Scientist: The target is a bacteriophage T5 Orf172 DNA-binding domain-containing protein from Thalassavirus: MPKLVTNNRKQNLEKIEELFLERLKSEGITEALMGKMVKTFYGTAPWYSARSRKAQKSRRQMFYYMGHSLLLLCKKHSIPTKAGFVYAVTNKTFPNCVKLGHTKDCEDRLMQYQTHSPLKDYEMTWQQFTLDSYAAEQKLLSLFERIRPNGEWVSLQTEDTLKLKQLLNKSFKSLSY

The starting design is a 63-residue minibinder: MPVSFEDLMSGSGEDAEFDRFFILLLILAFALDVEISREDLEAIRKLLKGKKAREFFDRIYGR

The two are predicted to dock like this:
């Protein structure tokens, strides 16, 4: 229950949320929306196109934050969406294997893997927000299909394991999301 | 130099978390071309606690 004096922020939050829920329900999470949100945050194109490692890290954090926050809003308001995260999970105990999957919540999904690990030694080594996470997962799996000997875990050559993030980033860019 | 994403995320505590969530909703409203009245914008600005959150607001909606 909001308090008018001490919780005016909650009242204004609800008011703002209601302003766009119908638009979000009808239009969904789209490439145009994500692009405009990024542009709004950074302002001019030179800022968000900068090539420095600091700028690249900032953009990755922002895409994670925006994707995670939008998915929480969709969950809170029961808005169906195909958007989500595609991810890779690894474990140092079996280093030449990777689990590809998708989720609406990377932290919750990683904790599910840790439930069966006394050492809590699973790691989500790679993740990307995408407008259709099931489709993205399926396309990534098809690129690795000849090296999938056991269900959803993918066996890798040692060289591919050493360059796993680079390999996944390259493969994800080819999906055009 | 404009407020960076790292600057906005650097705060901790309940006030910083609310500021960040307000800023996200304002970005979303702007991206969806949802109009927010001048009165509501002024009220929201007064509720933002962080200096960097207010600087970000002023960059987008500043008048």
């Amino acid at each position: 229950m909001p308090k008018l004096v001490t919780n005016n922020r909650k009242q204004n939050l609800e008011k703002i949320e209601e302003l766009f829920l119908e638009r979000l329900k009808s239009e969904g999470i789209t490439e145009a929306l994500m692009g405009k949100m990024v542009k709004t945050f950074y302002g001019t194109a030179p800022w968000y196109s900068a090539r420095s490692r600091k700028a690249q890290k900032s953009r990755r954090q922002m895409f994670y934050y925006m994707g995670h926050s939008l998915l929480l809003l969709c969950k809170k308001h029961s808005i169906p969406t195909k958007a989500g995260f595609v991810y890779a999970v690894t474990n140092k105990t079996f280093p030449n294997c990777v689990k590809l999957g998708h989720t609406k919540d990377c932290e919750d999904r990683l904790m599910q893997y840790q439930t069966h690990s006394p050492l809590k030694d699973y790691e989500m080594t790679w993740q990307q927000f995408t407008l259709d996470s099931y489709a993205a997962e399926q396309k990534l799996l098809s690129l690795f299909e000849r090296i999938r000997p056991n269900g959803e875990w993918v066996s890798l050559q040692t060289e591919d394991t050493l360059k796993l993030k680079q390999l996944l980033n390259k493969s994800f860019k080819s999906l055009s999301y | 130099m404009p407020v960076s994403f790292e600057d906005l995320m650097s705060g901790s505590g309940e006030d910083a978390e609310f500021d960040r969530f307000f800023i996200l909703l304002l970005i979303l409203a702007f991206a969806l071309d949802v109009e927010i009245s001048r009165e509501d914008l002024e009220a929201i600005r007064k509720l933002l606690k962080g200096k960097k959150a207010r600087e970000f607001f002023d960059r987008i909606y500043g008048r």

Where do they meet?

Colleague: Mostly on the target's helices. The binder's second helix lays Leu24, Leu25, Ile27 and Leu28 across a hydrophobic surface that includes target Leu13, Phe20, Met37 and Met66, with charged Arg9, Arg23 and Lys36 nearby. Its fourth helix meets target Thr40 and Phe41. All structures and binding effects here are computed rather than measured.

Scientist: Take the start as the reference. Binder Leu32, ending the second helix, touches target Phe20, Arg23 and Leu33, with a backbone hydrogen bond to Arg23. Should L32H be avoided?

Colleague: Yes, predicted binding drops. The complex cannot be placed reliably, so I can only infer that polar histidine suits this greasy spot less well.

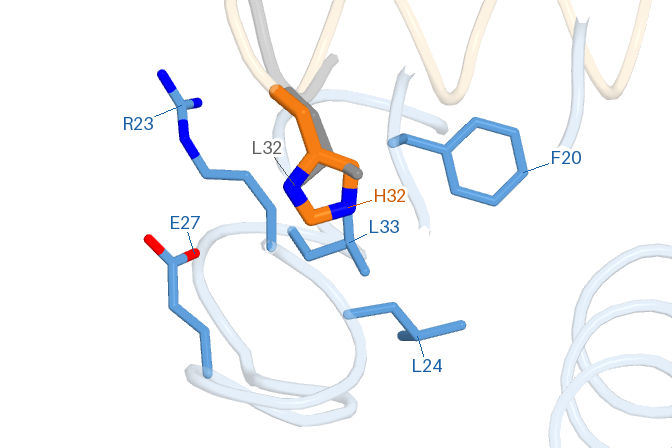
L32H, with the old side chain gray, the new one orange, and target Phe20, Arg23, Leu24, Glu27 and Leu33 blue. These views use one predicted model apiece and draw its polar contacts as dashes; some don't hold up in repeat predictions, and the text doesn't count them.

Scientist: Binder Ala29, in the same helix, grazes target Phe20. True or false: A29R would boost affinity.

Colleague: False; predicted affinity goes down. There is no dependable structure to inspect, but a long, charged side chain may be hard to accommodate beside that ring.

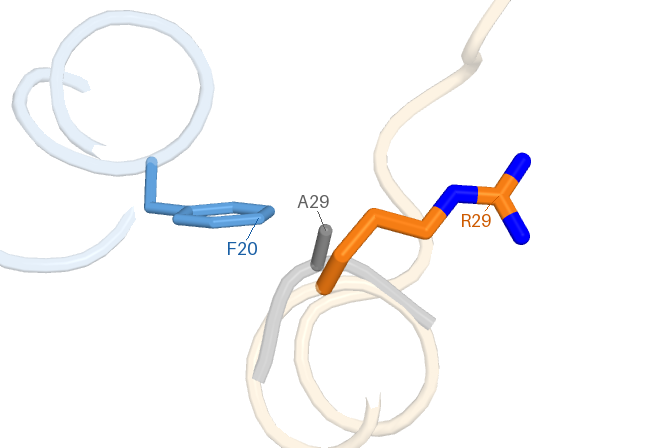
A29R beside target Phe20.

Scientist: Binder Phe56, in the fourth helix, rests against target Phe41. Is F56V an upgrade?

Colleague: Yes, a large predicted upgrade, and this design becomes the reference. Valine still meets Phe41. Binder Leu32 gains target Leu24 and binder Ile36 gains target Ile16, while some second-helix contacts disappear. The smaller side chain may let the whole binder settle more comfortably.

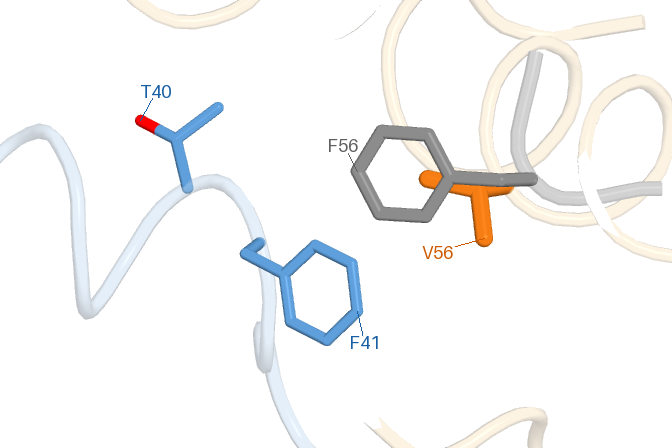
F56V with target Thr40 and Phe41.

Scientist: Binder Glu35, in a loop, only brushes target Leu19. Would E35K bind better or worse than the reference?

Colleague: Neither; it is predicted to be about the same. Lysine is equally peripheral, which probably explains why reversing the charge is tolerated, although binder Asp33 loses its salt bridge to target Lys36.

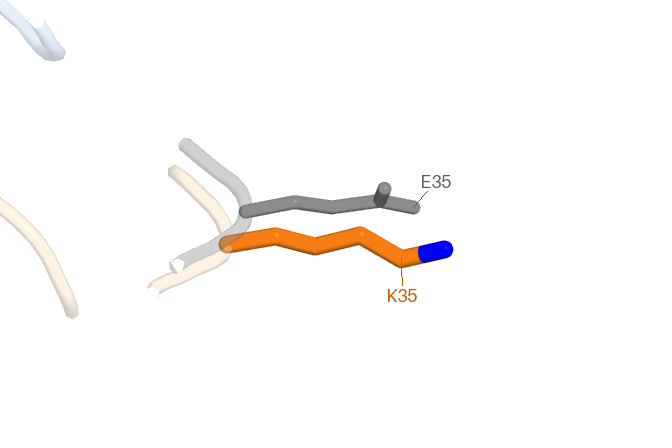
E35K, with no target residue close enough to draw.

Scientist: Binder Glu17, in the second helix, has no consistent target partner. Should E17Y be considered a gain-of-binding variant?

Colleague: No, the computed effect is neutral. Tyrosine reaches target Pro2, but that contact at the tip of the chain apparently adds little.

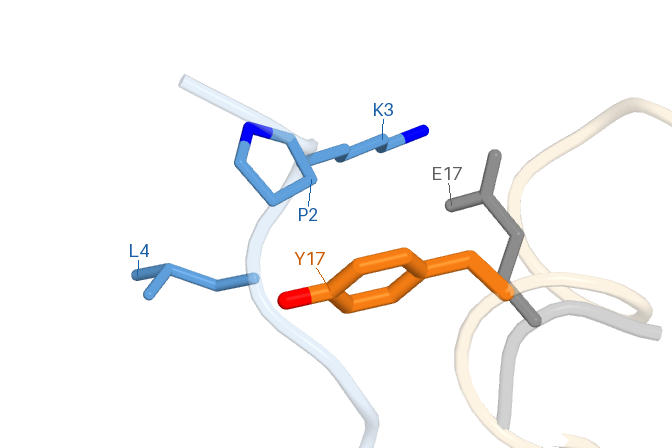
E17Y with target Pro2, Lys3 and Leu4.

Scientist: Binder Leu32 now nestles among target Phe20, Arg23, Leu24 and Leu33. Describe the change in predicted affinity from L32R.

Colleague: Predicted affinity falls sharply. Arginine keeps the backbone hydrogen bond and forms a salt bridge with target Glu27, but gives up target Phe20 and Leu24 and brings its positive charge near target Arg23. Together with histidine, it suggests that hydrophobic packing matters more here than polar interactions.

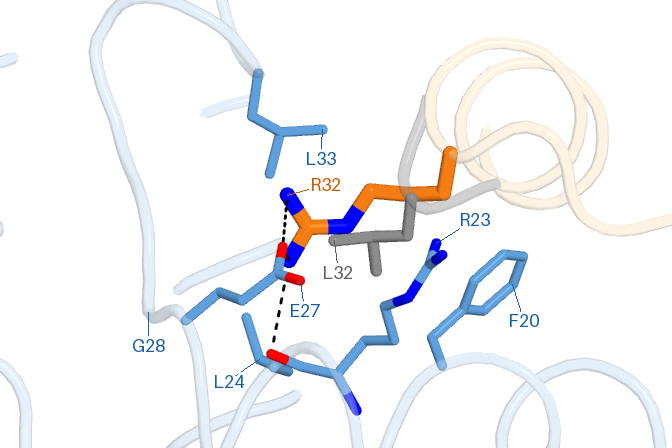
L32R among target Phe20, Arg23, Leu24, Glu27 and Leu33.

Scientist: Binder Val3, in the opening loop, lightly touches target Phe41 and Trp47. Should V3A be avoided?

Colleague: Yes, modelled binding drops. Alanine just skims Phe41 and no longer reaches Trp47, and binder Ile36 loses target Ile16. Valine may help cover the aromatic patch, though such faint contacts make a thin explanation.

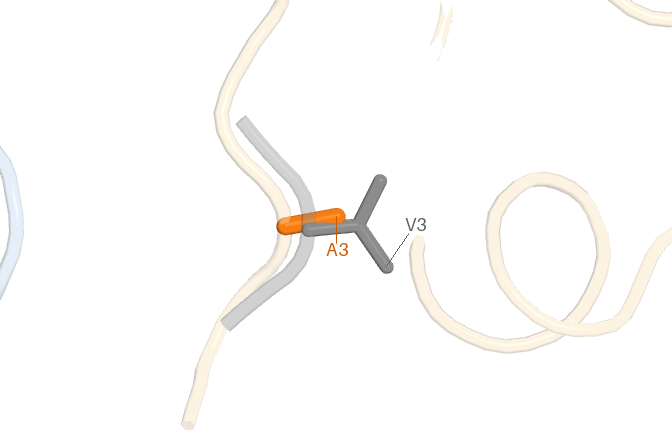
V3A, with no target residue within drawing range.

Scientist: Binder Ala31, in the second helix, sits against target Lys36 and Met37. True or false: A31M would boost affinity.

Colleague: False; computed affinity goes down a long way. Methionine adds target Thr40, but binder Leu25 loses target Phe20, binder Leu28 loses target Leu33, and binder Leu32 loses its backbone hydrogen bond. The extra bulk probably wedges the helix away from its neighbouring contacts.

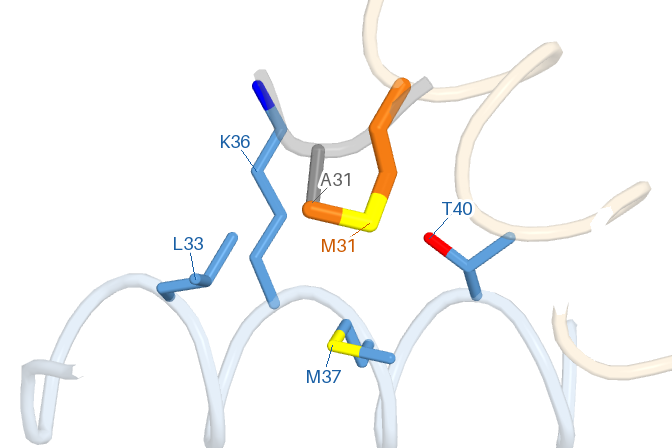
A31M with target Leu33, Lys36, Met37 and Thr40.

Scientist: Binder Ile60, in the fourth helix, leans on target Thr40. Is I60D an upgrade?

Colleague: No, a large predicted downgrade. Aspartate hardly reaches Thr40, and binder Phe30 loses that residue too. A short, charged side chain seems unable to reproduce isoleucine's nonpolar fit.

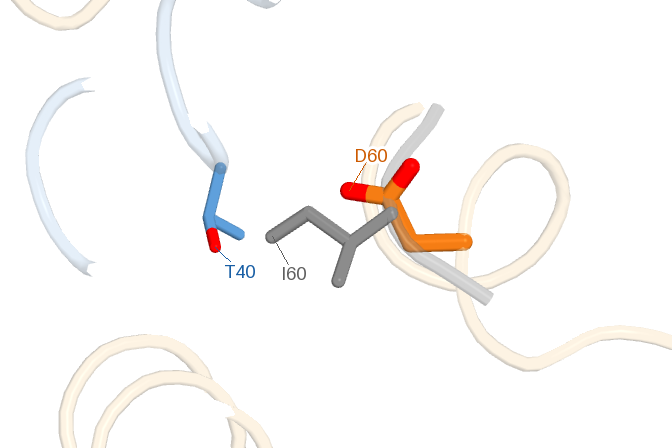
I60D beside target Thr40.

Scientist: Binder Phe30 also contacts target Thr40, from the second helix. Would F30K bind better or worse?

Colleague: Better than the reference, by prediction, so it is carried forward with F56V. Lysine still lies against Thr40. Binder Phe21 gains target Ser69, while binder Asp33 loses its salt bridge to target Lys36. Lysine's hydrocarbon stem may supply the packing while its charged tip faces water.

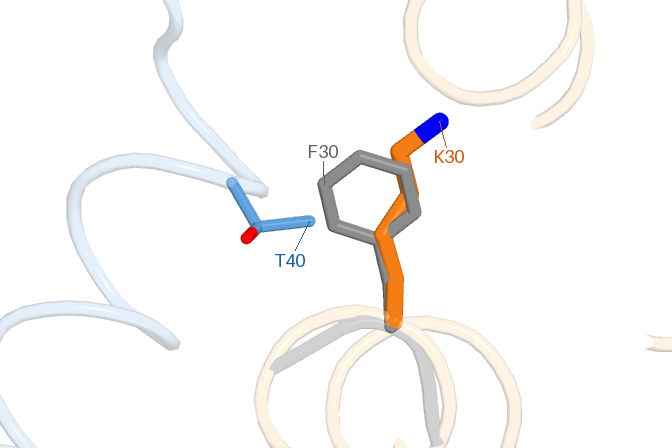
F30K beside target Thr40.

Scientist: Binder Phe21, in the second helix, touches target Leu13 and Ser69 and makes a backbone hydrogen bond to target Tyr65. Is F21Y a gain-of-binding variant?

Colleague: No, it is predicted to be neutral. Tyrosine keeps Leu13 and the hydrogen bond but drops Ser69. The added hydroxyl seems to find nothing useful.

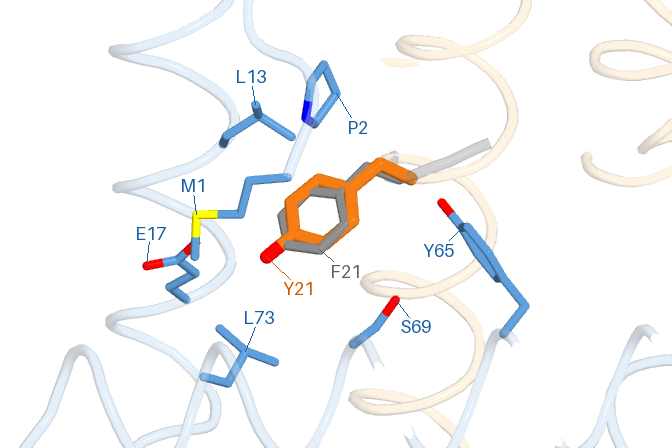
F21Y with target residues including Leu13, Glu17, Tyr65, Ser69 and Leu73.

Scientist: Next door, binder Phe22 meets target Asn12 and Leu13. How does predicted affinity change with F22L?

Colleague: Predicted affinity rises, and F22L joins the reference. Leucine itself retains only Leu13, but binder Ile36 gains target Leu19 and binder Leu47 gains target Val5, while binder Asp40 loses its salt bridge to target Lys15. Removing the ring may help the third helix and the preceding loop pack against the target.

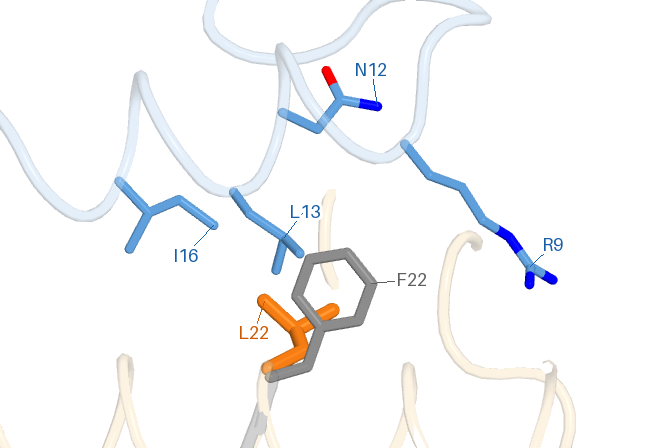
F22L with target Arg9, Asn12, Leu13 and Ile16.

Scientist: Binder Ser37, in that loop, makes no lasting contact with the target. Should S37F be avoided?

Colleague: Not necessarily; it's neutral in the prediction. Phenylalanine finds no stable partner either, so its hydrophobic surface presumably goes unused.

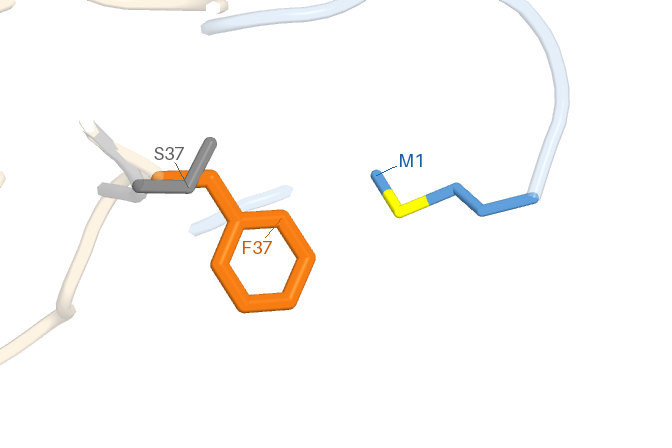
S37F with target Met1.

Scientist: Binder Arg59, in the fourth helix, hydrogen-bonds to the backbone of target Phe41. True or false: R59V would boost affinity.

Colleague: False; expected affinity goes down. Valine makes no persistent target contact. Its side chain lacks both the reach and the donor groups for that bond, which likely explains the loss.

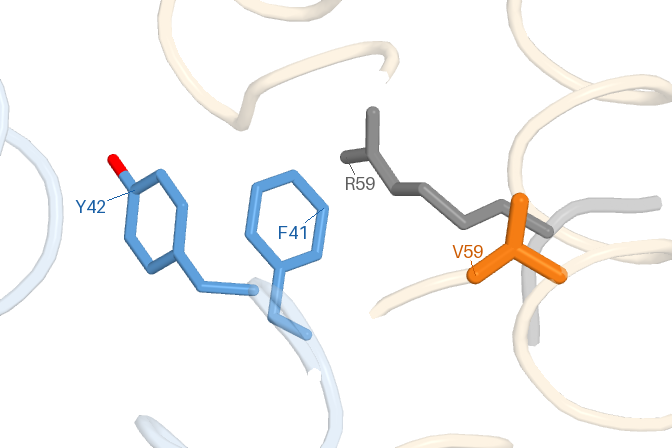
R59V with target Phe41 and Tyr42.

Scientist: Binder Asp15, early in the second helix, forms a salt bridge with target Arg9. Is D15M an upgrade?

Colleague: No, more of a predicted sidegrade. Methionine only grazes Arg9, but binder Lys49 no longer sits near that like charge, and binder Arg59 gains target Trp47. These changes may offset the lost bridge, or it may contribute little.

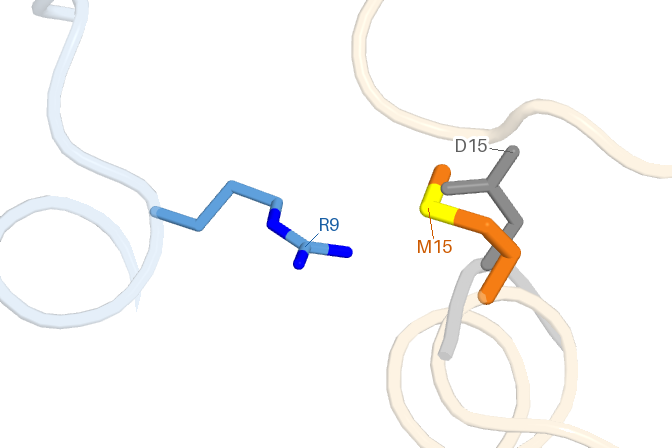
D15M beside target Arg9.

Scientist: Back to binder Ile60, against target Thr40. Would I60Y bind better or worse than the reference?

Colleague: Much worse, the prediction says. Yet tyrosine touches target Thr40 and Phe41 and hydrogen-bonds to the backbone of both. Elsewhere, binder Ala43 and Leu47 lose target Val5, so the ring may shift how the binder sits. Taken with aspartate, it suggests that isoleucine's size and nonpolar character both matter.

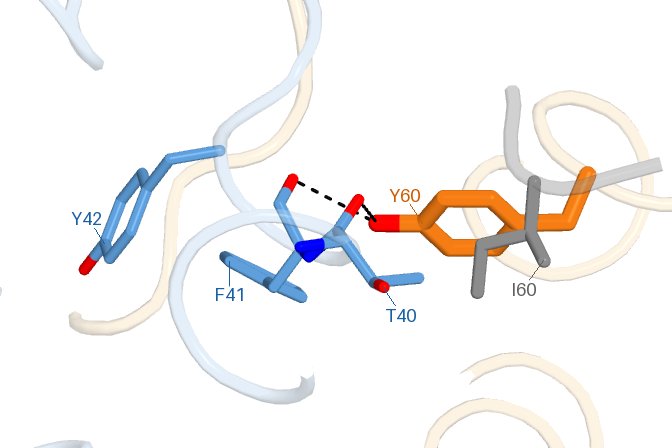
I60Y with target Thr40, Phe41 and Tyr42.

Scientist: Binder Pro2, in the opening loop, has no regular target contact. Should P2D count as a gain-of-binding variant?

Colleague: No, modelled binding is about level. Aspartate merely brushes target Ala45, probably too lightly to matter.

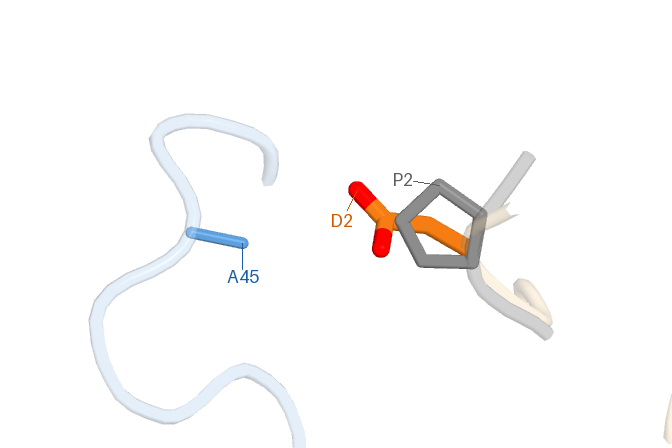
P2D near target Ala45.

Scientist: Consider binder Arg59 again, with its bond to the backbone of target Phe41. Describe the change in predicted affinity from R59P.

Colleague: Predicted affinity falls. Like valine, proline loses the hydrogen bond and fails to engage the target, pointing to a shared cause. It may also distort the helix.

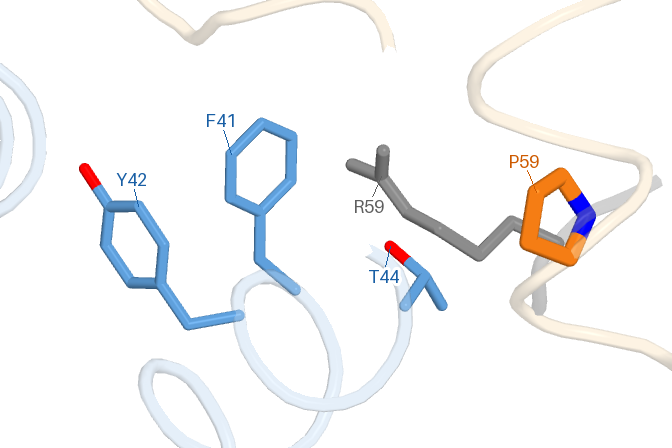
R59P with target Phe41, Tyr42 and Thr44.

Scientist: Which design comes out best overall?

Colleague: F22L/F30K/F56V, predicted to bind far better than the start, with a confidently modelled interface: MPVSFEDLMSGSGEDAEFDRFLILLLILAKALDVEISREDLEAIRKLLKGKKAREVFDRIYGR

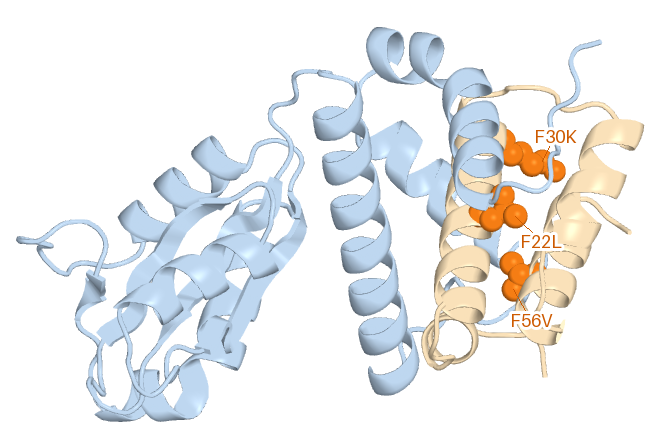
The whole complex, with the target pale blue, the binder pale orange and the F22L/F30K/F56V side chains as orange spheres.

Scientist: So what does this target want from a binder?

Colleague: The predictions favor a closely fitting hydrophobic face. Binder Phe5, Leu24, Leu25, Ile27 and Leu28 supply much of the packing, though none is varied here. Beside them, the favored binder residues are a small alanine at 31 and a nonpolar leucine at 32. Around target Thr40 and Phe41, they are isoleucine at binder position 60, arginine at 59 for its hydrogen bond, and valine rather than alanine at 3. Leucine at binder position 22, lysine at 30 and especially valine at 56 are each preferred to phenylalanine.

They disfavor bulk at binder position 31, arginine at 29, polar or positive residues at 32, aspartate or tyrosine at 60, and side chains at 59 that cannot reach the target backbone. Binder positions 2, 15, 17, 21, 35 and 37 tolerate the substitutions considered. A new salt bridge or hydrogen bond brings no predicted benefit in these designs when it costs existing hydrophobic packing.